# Mutating a nanobody against an HMA domain-containing protein

The target is an HMA domain-containing protein from Actinobaculum.

Target sequence: MAIDFDRTIELKISGMTCAHCVEHVREELTELHNVENVVVTLGKSLSSALIYTPQDIPDEDLINAVAEAGDYKVEEIIR

Starting nanobody, numbered sequentially along its chain: QVQLQESGGGLVQPGGSLRLSCAASGTDANLDAMGWYRQAPGKERELVASIFEDDLRMYAESVEGRFTISRDNVKNTLYLQMNSLKPEDTAMYYCRDFIDSSWGQGTQVTVSS

Structure prediction before any mutation:
């Protein structure tokens, strides 16, 4: 799969417990400006969202998008 | 805790091939969400290939068509097949477990004539 991206941003997210949570988080993050793709993987303790993007995204926008998806919290942002 | 050990790096001529391995071990080791990163001298670390559940695979544009990520869940080993290597692929290559947030120690790939 070829994706037009300059970087990836990885989010570590708490509060996600099921596949339904994964879909909500993926949807909200995908709606951010210039996001090319998002892959969300459910973990036992923290889940991971990997964001493929041509431009950096401010921390605030990432945090707000996850909060819009539900009662989930961004614990770490890794660029 | 997951421990990751990379191997398979080396010196190769342009146009050559290498296969990197990343052996995962530990009580929680699995390969559901994994990536290969590289870091060239003076550059930031960059993701070059990732593999997820259901064999979803993604590649940086700079390596698309030349690199192939794969895994062997029996051996708990992640692979990166690198073909048609170029001098700009010279870097330290690291594997990462996205769920455990683990990094390997890296294996050097040098492409030089």
């Amino acid at each position: 799969m070829a994706i037009d991206f300059d970087r990836t941003i990885e989010l570590k997210i708490s509060g996600m417990t099921c596949a339904h949570c994964v879909e909500h988080v993926r949807e909200e993050l995908t709606e951010l400006h210039n996001v090319e793709n998002v892959v969300v993987t459910l973990g036992k303790s923290l889940s991971s969202a990997l964001i493929y993007t041509p431009q950096d995204i401010p921390d605030e926008d990432l945090i707000n998008a996850v909060a819009e998806a539900g009662d989930y919290k961004v614990e770490e942002i890794i660029r | 805790q997951v421990q990751l050990q990379e191997s398979g790096g080396g010196l190769v001529q342009p146009g050559g091939s290498l296969r990197l391995s990343c052996a995962a071990s530990g009580t929680d080791a699995n390969l559901d969400a994994m990536g290969w990163y590289r870091q060239a001298p003076g550059k930031e670390r960059e993701l070059v290939a990732s593999i997820f559940e259901d064999d979803l695979r993604m590649y940086a544009e700079s390596v698309e068509g030349r690199f192939t990520i794969s895994r062997d869940n029996v051996k708990n080993t992640l692979y990166l097949q690198m073909n048609s290597l170029k001098p700009e692929d010279t870097a330290m290559y690291y594997c990462r477990d996205f769920i455990d947030s683990s990094w390997g120690q890296g294996t050097q790939v040098t492409v030089s004539s």

All structures and binding changes described here are computed predictions, not experimental observations.

## CDR2 and CDR3 against the target's strands

The first candidate carries M58F in CDR2, where methionine rests against target I3, N37, V39 and Y52. As a result of M58F, predicted affinity increases, and this becomes the running best. The ring keeps those partners and adds target F5, while binder R57 gains a backbone hydrogen bond to target I3. A broad aromatic side chain probably fills this largely hydrophobic patch more completely.

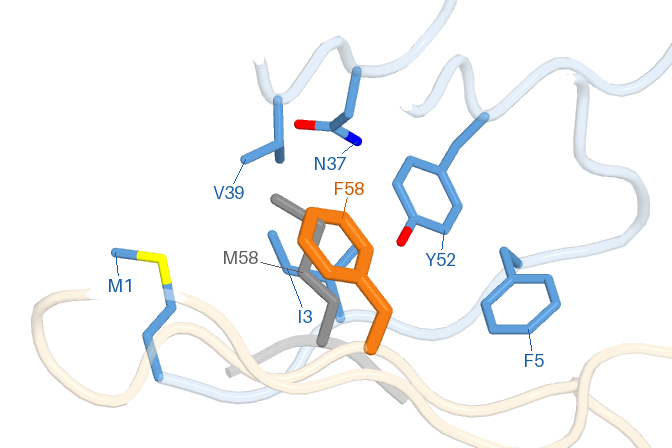
M58F near target I3, F5 and Y52, with the old side chain gray, the new one orange and target residues blue. Each close-up shows one of several predicted models, with close polar atoms joined by dashes; the text follows the consensus of the predictions, so the two can differ.

F98W enlarges a CDR3 ring that touches target E10 and L50, at a position with a backbone hydrogen bond to target K12. In the model, the variant looks like neither a better nor a worse binder than the running best, so F98 stays. Tryptophan hydrogen-bonds to target E10 and reaches S48 but loses the K12 bond, perhaps an even trade.

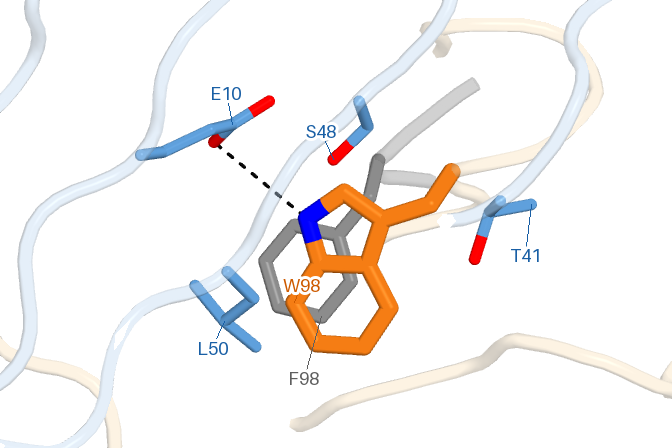
F98W beside target E10, S48 and L50.

R96L replaces the CDR3 arginine that forms a salt bridge with target E10. Against the target, the variant is predicted to perform far worse than the running best. No reliable binding pose emerges, plausibly because leucine cannot pair with the glutamate's charge.

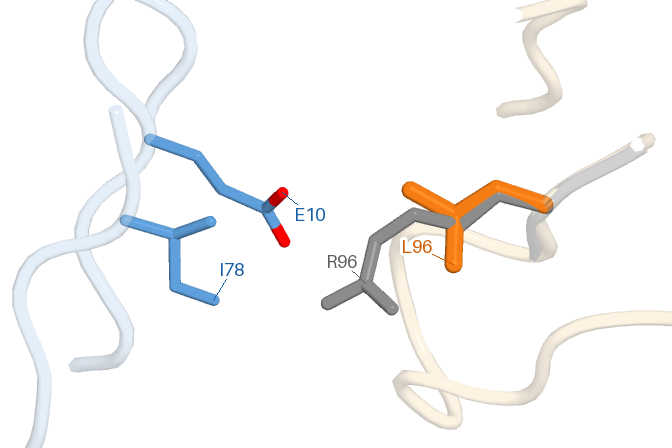
R96L laid onto the earlier pose, near target E10 and I78.

F52Y adds a hydroxyl to a CDR2 ring lying against target V39, L50 and Y52. When it is introduced into the running best, computed binding declines sharply. The model cannot place the variant with confidence; the hydroxyl may lack room against this surface.

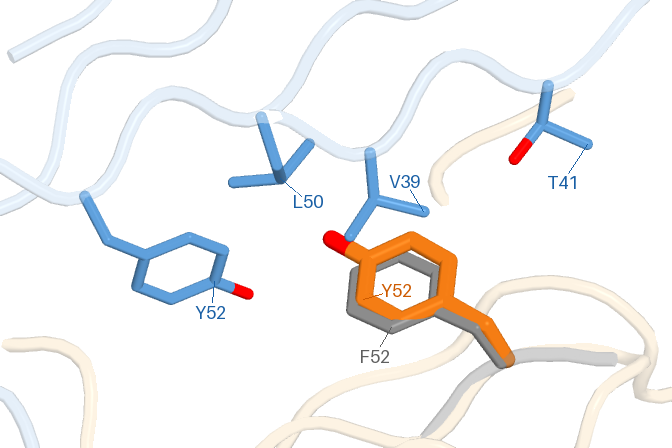
F52Y laid onto the earlier pose, near target V39, L50 and Y52.

S50E changes the CDR2 serine that hydrogen-bonds to target Y52. As a result, predicted affinity falls steeply. There is no dependable structure to inspect, but a longer, charged side chain is probably hard to accommodate where serine fits.

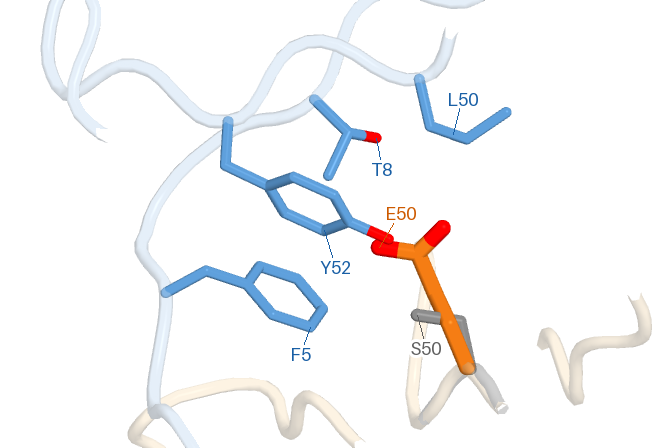
S50E laid onto the earlier pose, near target F5, T8 and Y52.

I99A shortens a CDR3 residue that touches target T41 and has a backbone hydrogen bond to target K12. The modelled variant looks like a better binder than the running best and replaces it, carrying M58F along. Alanine only grazes target T41 through K44 and L46, so the contacts do not explain the gain.

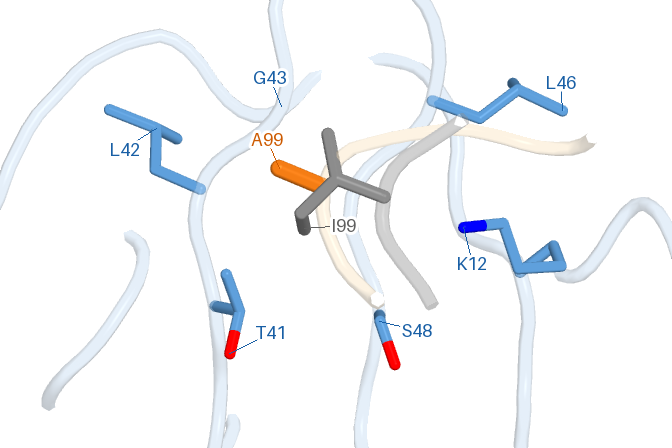
I99A beside target K12, T41 and G43.

## The aromatic positions of the binding loops

F52S removes the binder ring that now contacts target V39 and L50. The variant is expected to perform far worse than the running best. It finds no convincing pose, suggesting that serine is too small to cover these hydrophobic residues.

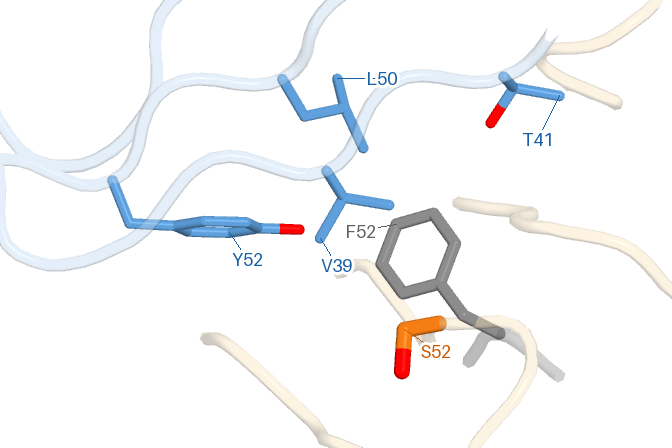
F52S laid onto the earlier pose, near target V39 and L50.

F58V puts a small, branched side chain in place of the ring spanning target I3, F5, N37, V39 and Y52. When it enters the running best, predicted binding declines greatly. Valine reaches only target I3 and Y52. Binder L47 also loses target F5, and binder R57 loses its backbone bond to target I3, so the ring appears to support neighboring contacts.

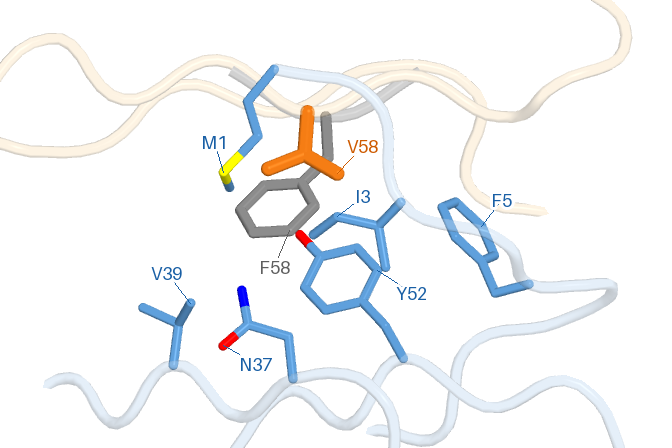
F58V among target I3, F5, V39 and Y52.

The next candidate pairs F98Y with D100G in CDR3. Binder F98 contacts target E10, L50 and K12, whereas D100 has no lasting partner on the target. As a result of the pair, computed affinity drops sharply. The contacts are unchanged and offer no explanation. The added hydroxyl or a more flexible loop could be responsible, but the two cannot be separated.

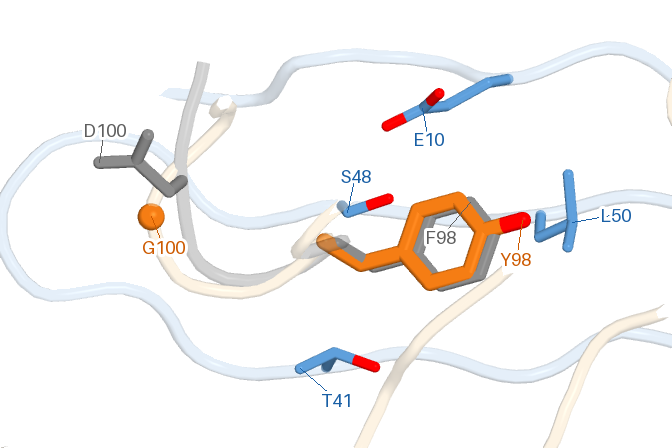
F98Y and D100G, with target E10, S48 and L50.

F52Y is now tried with A99 present, where the binder's phenylalanine touches target V39 and L50. In the prediction, the variant looks like a much worse binder than the running best. Its placement is again uncertain, so shortening residue 99 does not seem to make tyrosine acceptable.

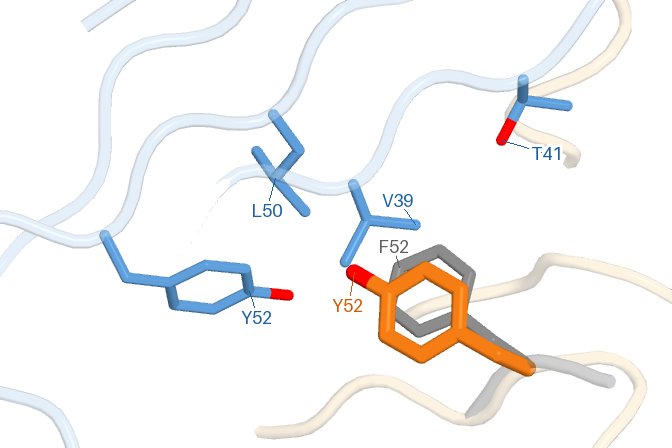
F52Y overlaid on the earlier pose, beside target V39, T41 and L50.

F58I substitutes isoleucine for the ring covering target I3, F5, N37, V39 and Y52. The variant is predicted to perform worse than the running best. Like valine, isoleucine keeps only target I3 and Y52, and the same neighboring contacts disappear. Hydrophobicity apparently cannot replace the ring's reach.

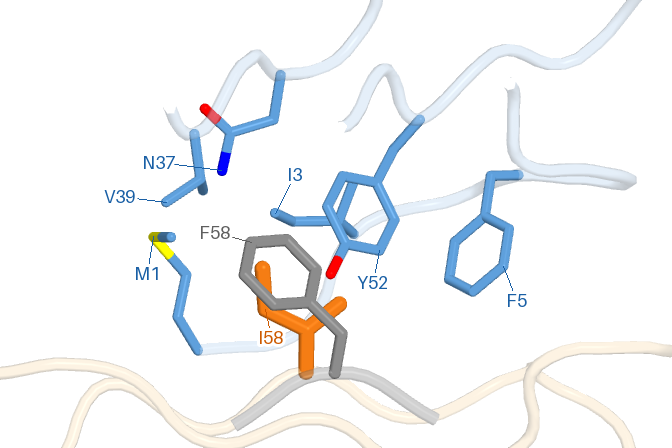
F58I among target I3, F5, V39 and Y52.

F52H and F58L together replace the ring on target V39 and L50 and the ring on the patch around target I3 and F5. When both are introduced, modelled binding declines steeply. Histidine keeps target V39 and hydrogen-bonds to target Y52, while leucine touches only target I3 and Y52. That reduced coverage resembles the valine and isoleucine variants, though this pair alone cannot assign blame.

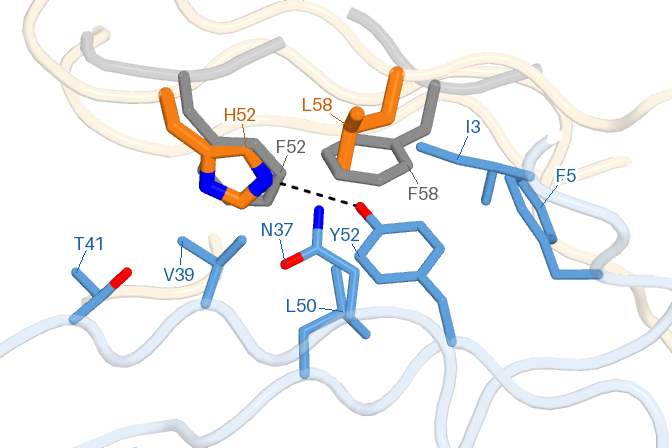
F58L and F52H beside target I3, F5, V39 and Y52.

## Polar contacts and the target's N-terminal strand

F52H next accompanies S101E in CDR3. Binder F52 lies on target V39 and L50, and S101 just brushes target K12. As a result of these mutations, predicted affinity increases, and both join the running best. H52 touches target V39 and hydrogen-bonds to target Y52, while E101 forms a salt bridge with target K12 and rests against L46. Either new polar interaction could contribute.

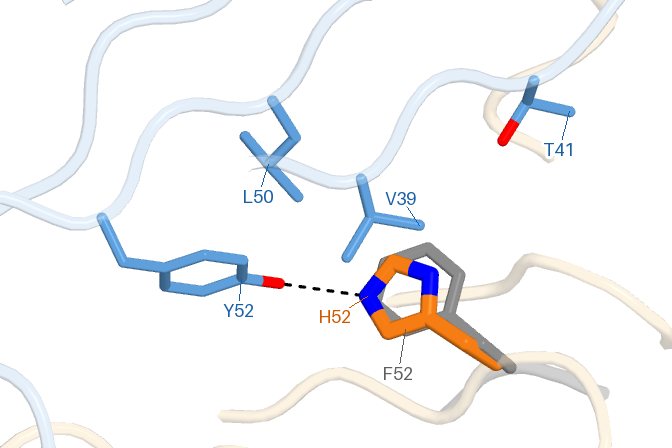
F52H beside target V39, L50 and Y52.

Y59I changes a CDR2 residue that touches target A2 and forms backbone hydrogen bonds with target I3 and F5. The computed variant looks like a better binder than the running best and is carried forward. Isoleucine preserves these contacts and adds target D4, although binder R57 loses a backbone bond to target M1. Beta-branched residues favor extended backbones, which may steady this strand pairing.

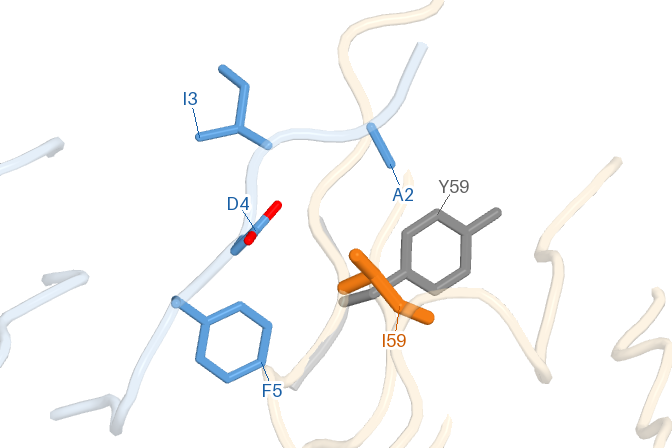
Y59I along target A2, I3, D4 and F5.

H52F restores phenylalanine where histidine touches target V39 and bonds to target Y52. The variant is predicted to perform far worse than the running best. Contact with target L50 returns, but the hydrogen bond is lost, as is the salt bridge from binder E101 to target K12. This single reversal isolates histidine's value in the current design, probably as a compact ring that can also hydrogen-bond.

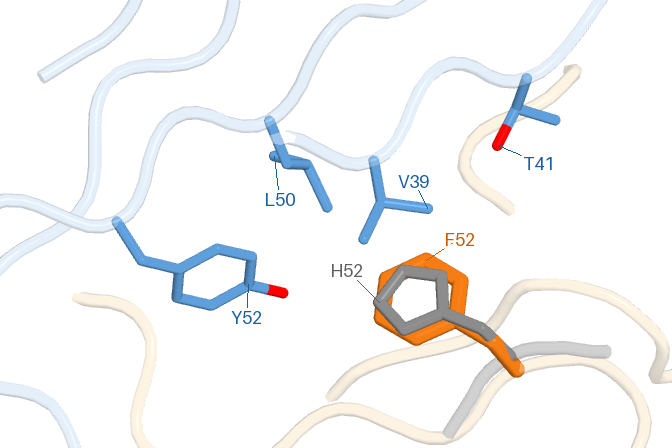
H52F beside target V39, L50 and Y52.

## Charged positions and the CDR2 strand

A33R and R96L alter a CDR1 alanine touching target T41 and the arginine paired with target E10, close to K12. When they are introduced into the running best, predicted binding declines sharply. No trustworthy pose results. An arginine in CDR1 apparently fails to rescue R96L, and its own effect remains unknown.

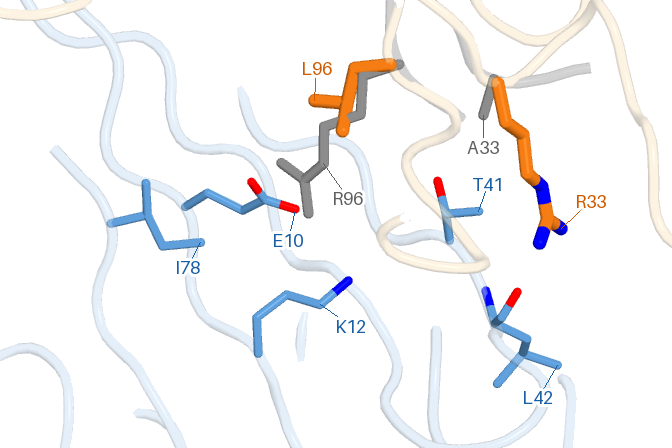
R96L and A33R laid onto the earlier pose, near target E10, K12 and T41.

L56S is combined with F58V. Binder L56 only skims target I3 and V39, whereas F58 covers those residues along with target F5, N37 and Y52. As a result of the pair, expected affinity decreases greatly. The model settles on no clear pose. F58V was already damaging alone, so little can be inferred about L56S.

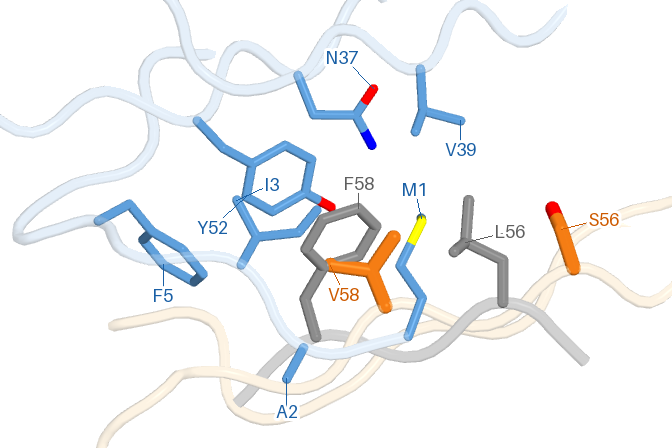
F58V and L56S laid onto the earlier pose, near target I3, F5 and V39.

R57K exchanges positive residues at a CDR2 position that touches target A2 and bonds to the backbone of target I3. The variant looks about equal to the running best in predicted binding, and R57 stays. Both contacts persist, consistent with a role played mainly by the backbone.

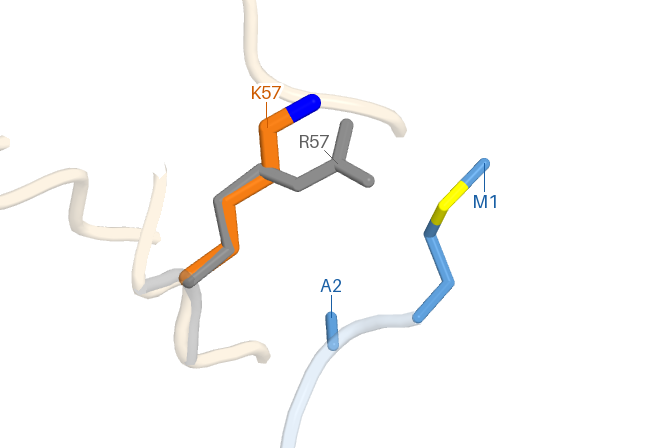
R57K beside target M1 and A2.

R96M and E101T replace the binder residues that form salt bridges with target E10 and K12, respectively; E101 also touches target L46. The variant is computed to perform far worse than the running best. It cannot be placed reliably. Lost charge pairing is a likely cause, though each mutation's share is unknown.

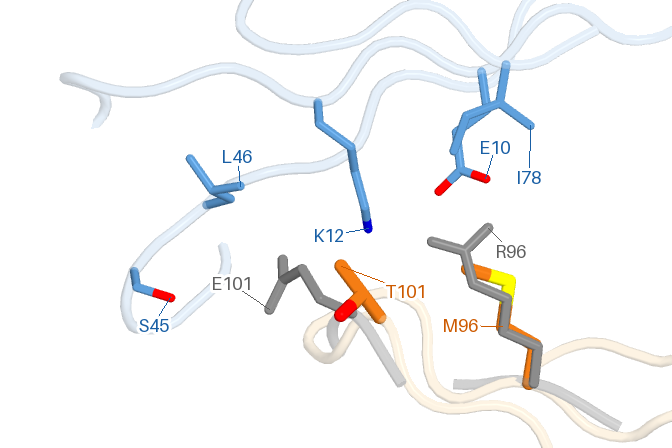
E101T and R96M laid onto the earlier pose, near target E10, K12 and L46.

## The interface as a whole

The best design overall carries F52H, M58F, Y59I, I99A and S101E. It is predicted to bind far better than the starting nanobody, and its interface is modelled with confidence.

Final sequence: QVQLQESGGGLVQPGGSLRLSCAASGTDANLDAMGWYRQAPGKERELVASIHEDDLRFIAESVEGRFTISRDNVKNTLYLQMNSLKPEDTAMYYCRDFADESWGQGTQVTVSS

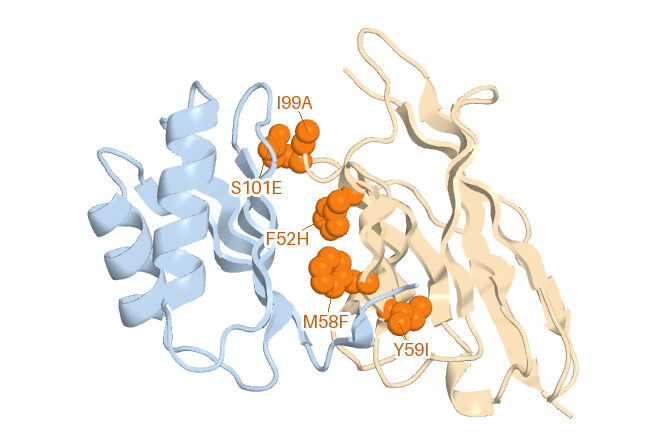
The final complex, with the target pale blue, the binder pale orange and side chains that differ from the start as orange spheres.

In CDR2, the predictions favor phenylalanine at binder position 58 to span target I3, F5, N37, V39 and Y52. They favor a small serine at 50 and histidine at 52, both hydrogen-bonded to target Y52. Binder residues 57, 59 and 61 pair through their backbones with the target's N-terminal strand, with isoleucine preferred over tyrosine at 59 and either arginine or lysine accepted at 57.

In CDR3, the predictions favor complementary charges: binder R96 facing target E10 and, though it was never changed alone, binder E101 facing target K12. Phenylalanine or tryptophan at 98 covers target L50, and alanine is preferred over isoleucine at 99.

The binder changes to avoid, according to the predictions, are smaller aliphatic residues at 58, glutamate at 50, loss of the charge at 96, and F98Y together with D100G. At 52, they argue against tyrosine, serine or a return to phenylalanine.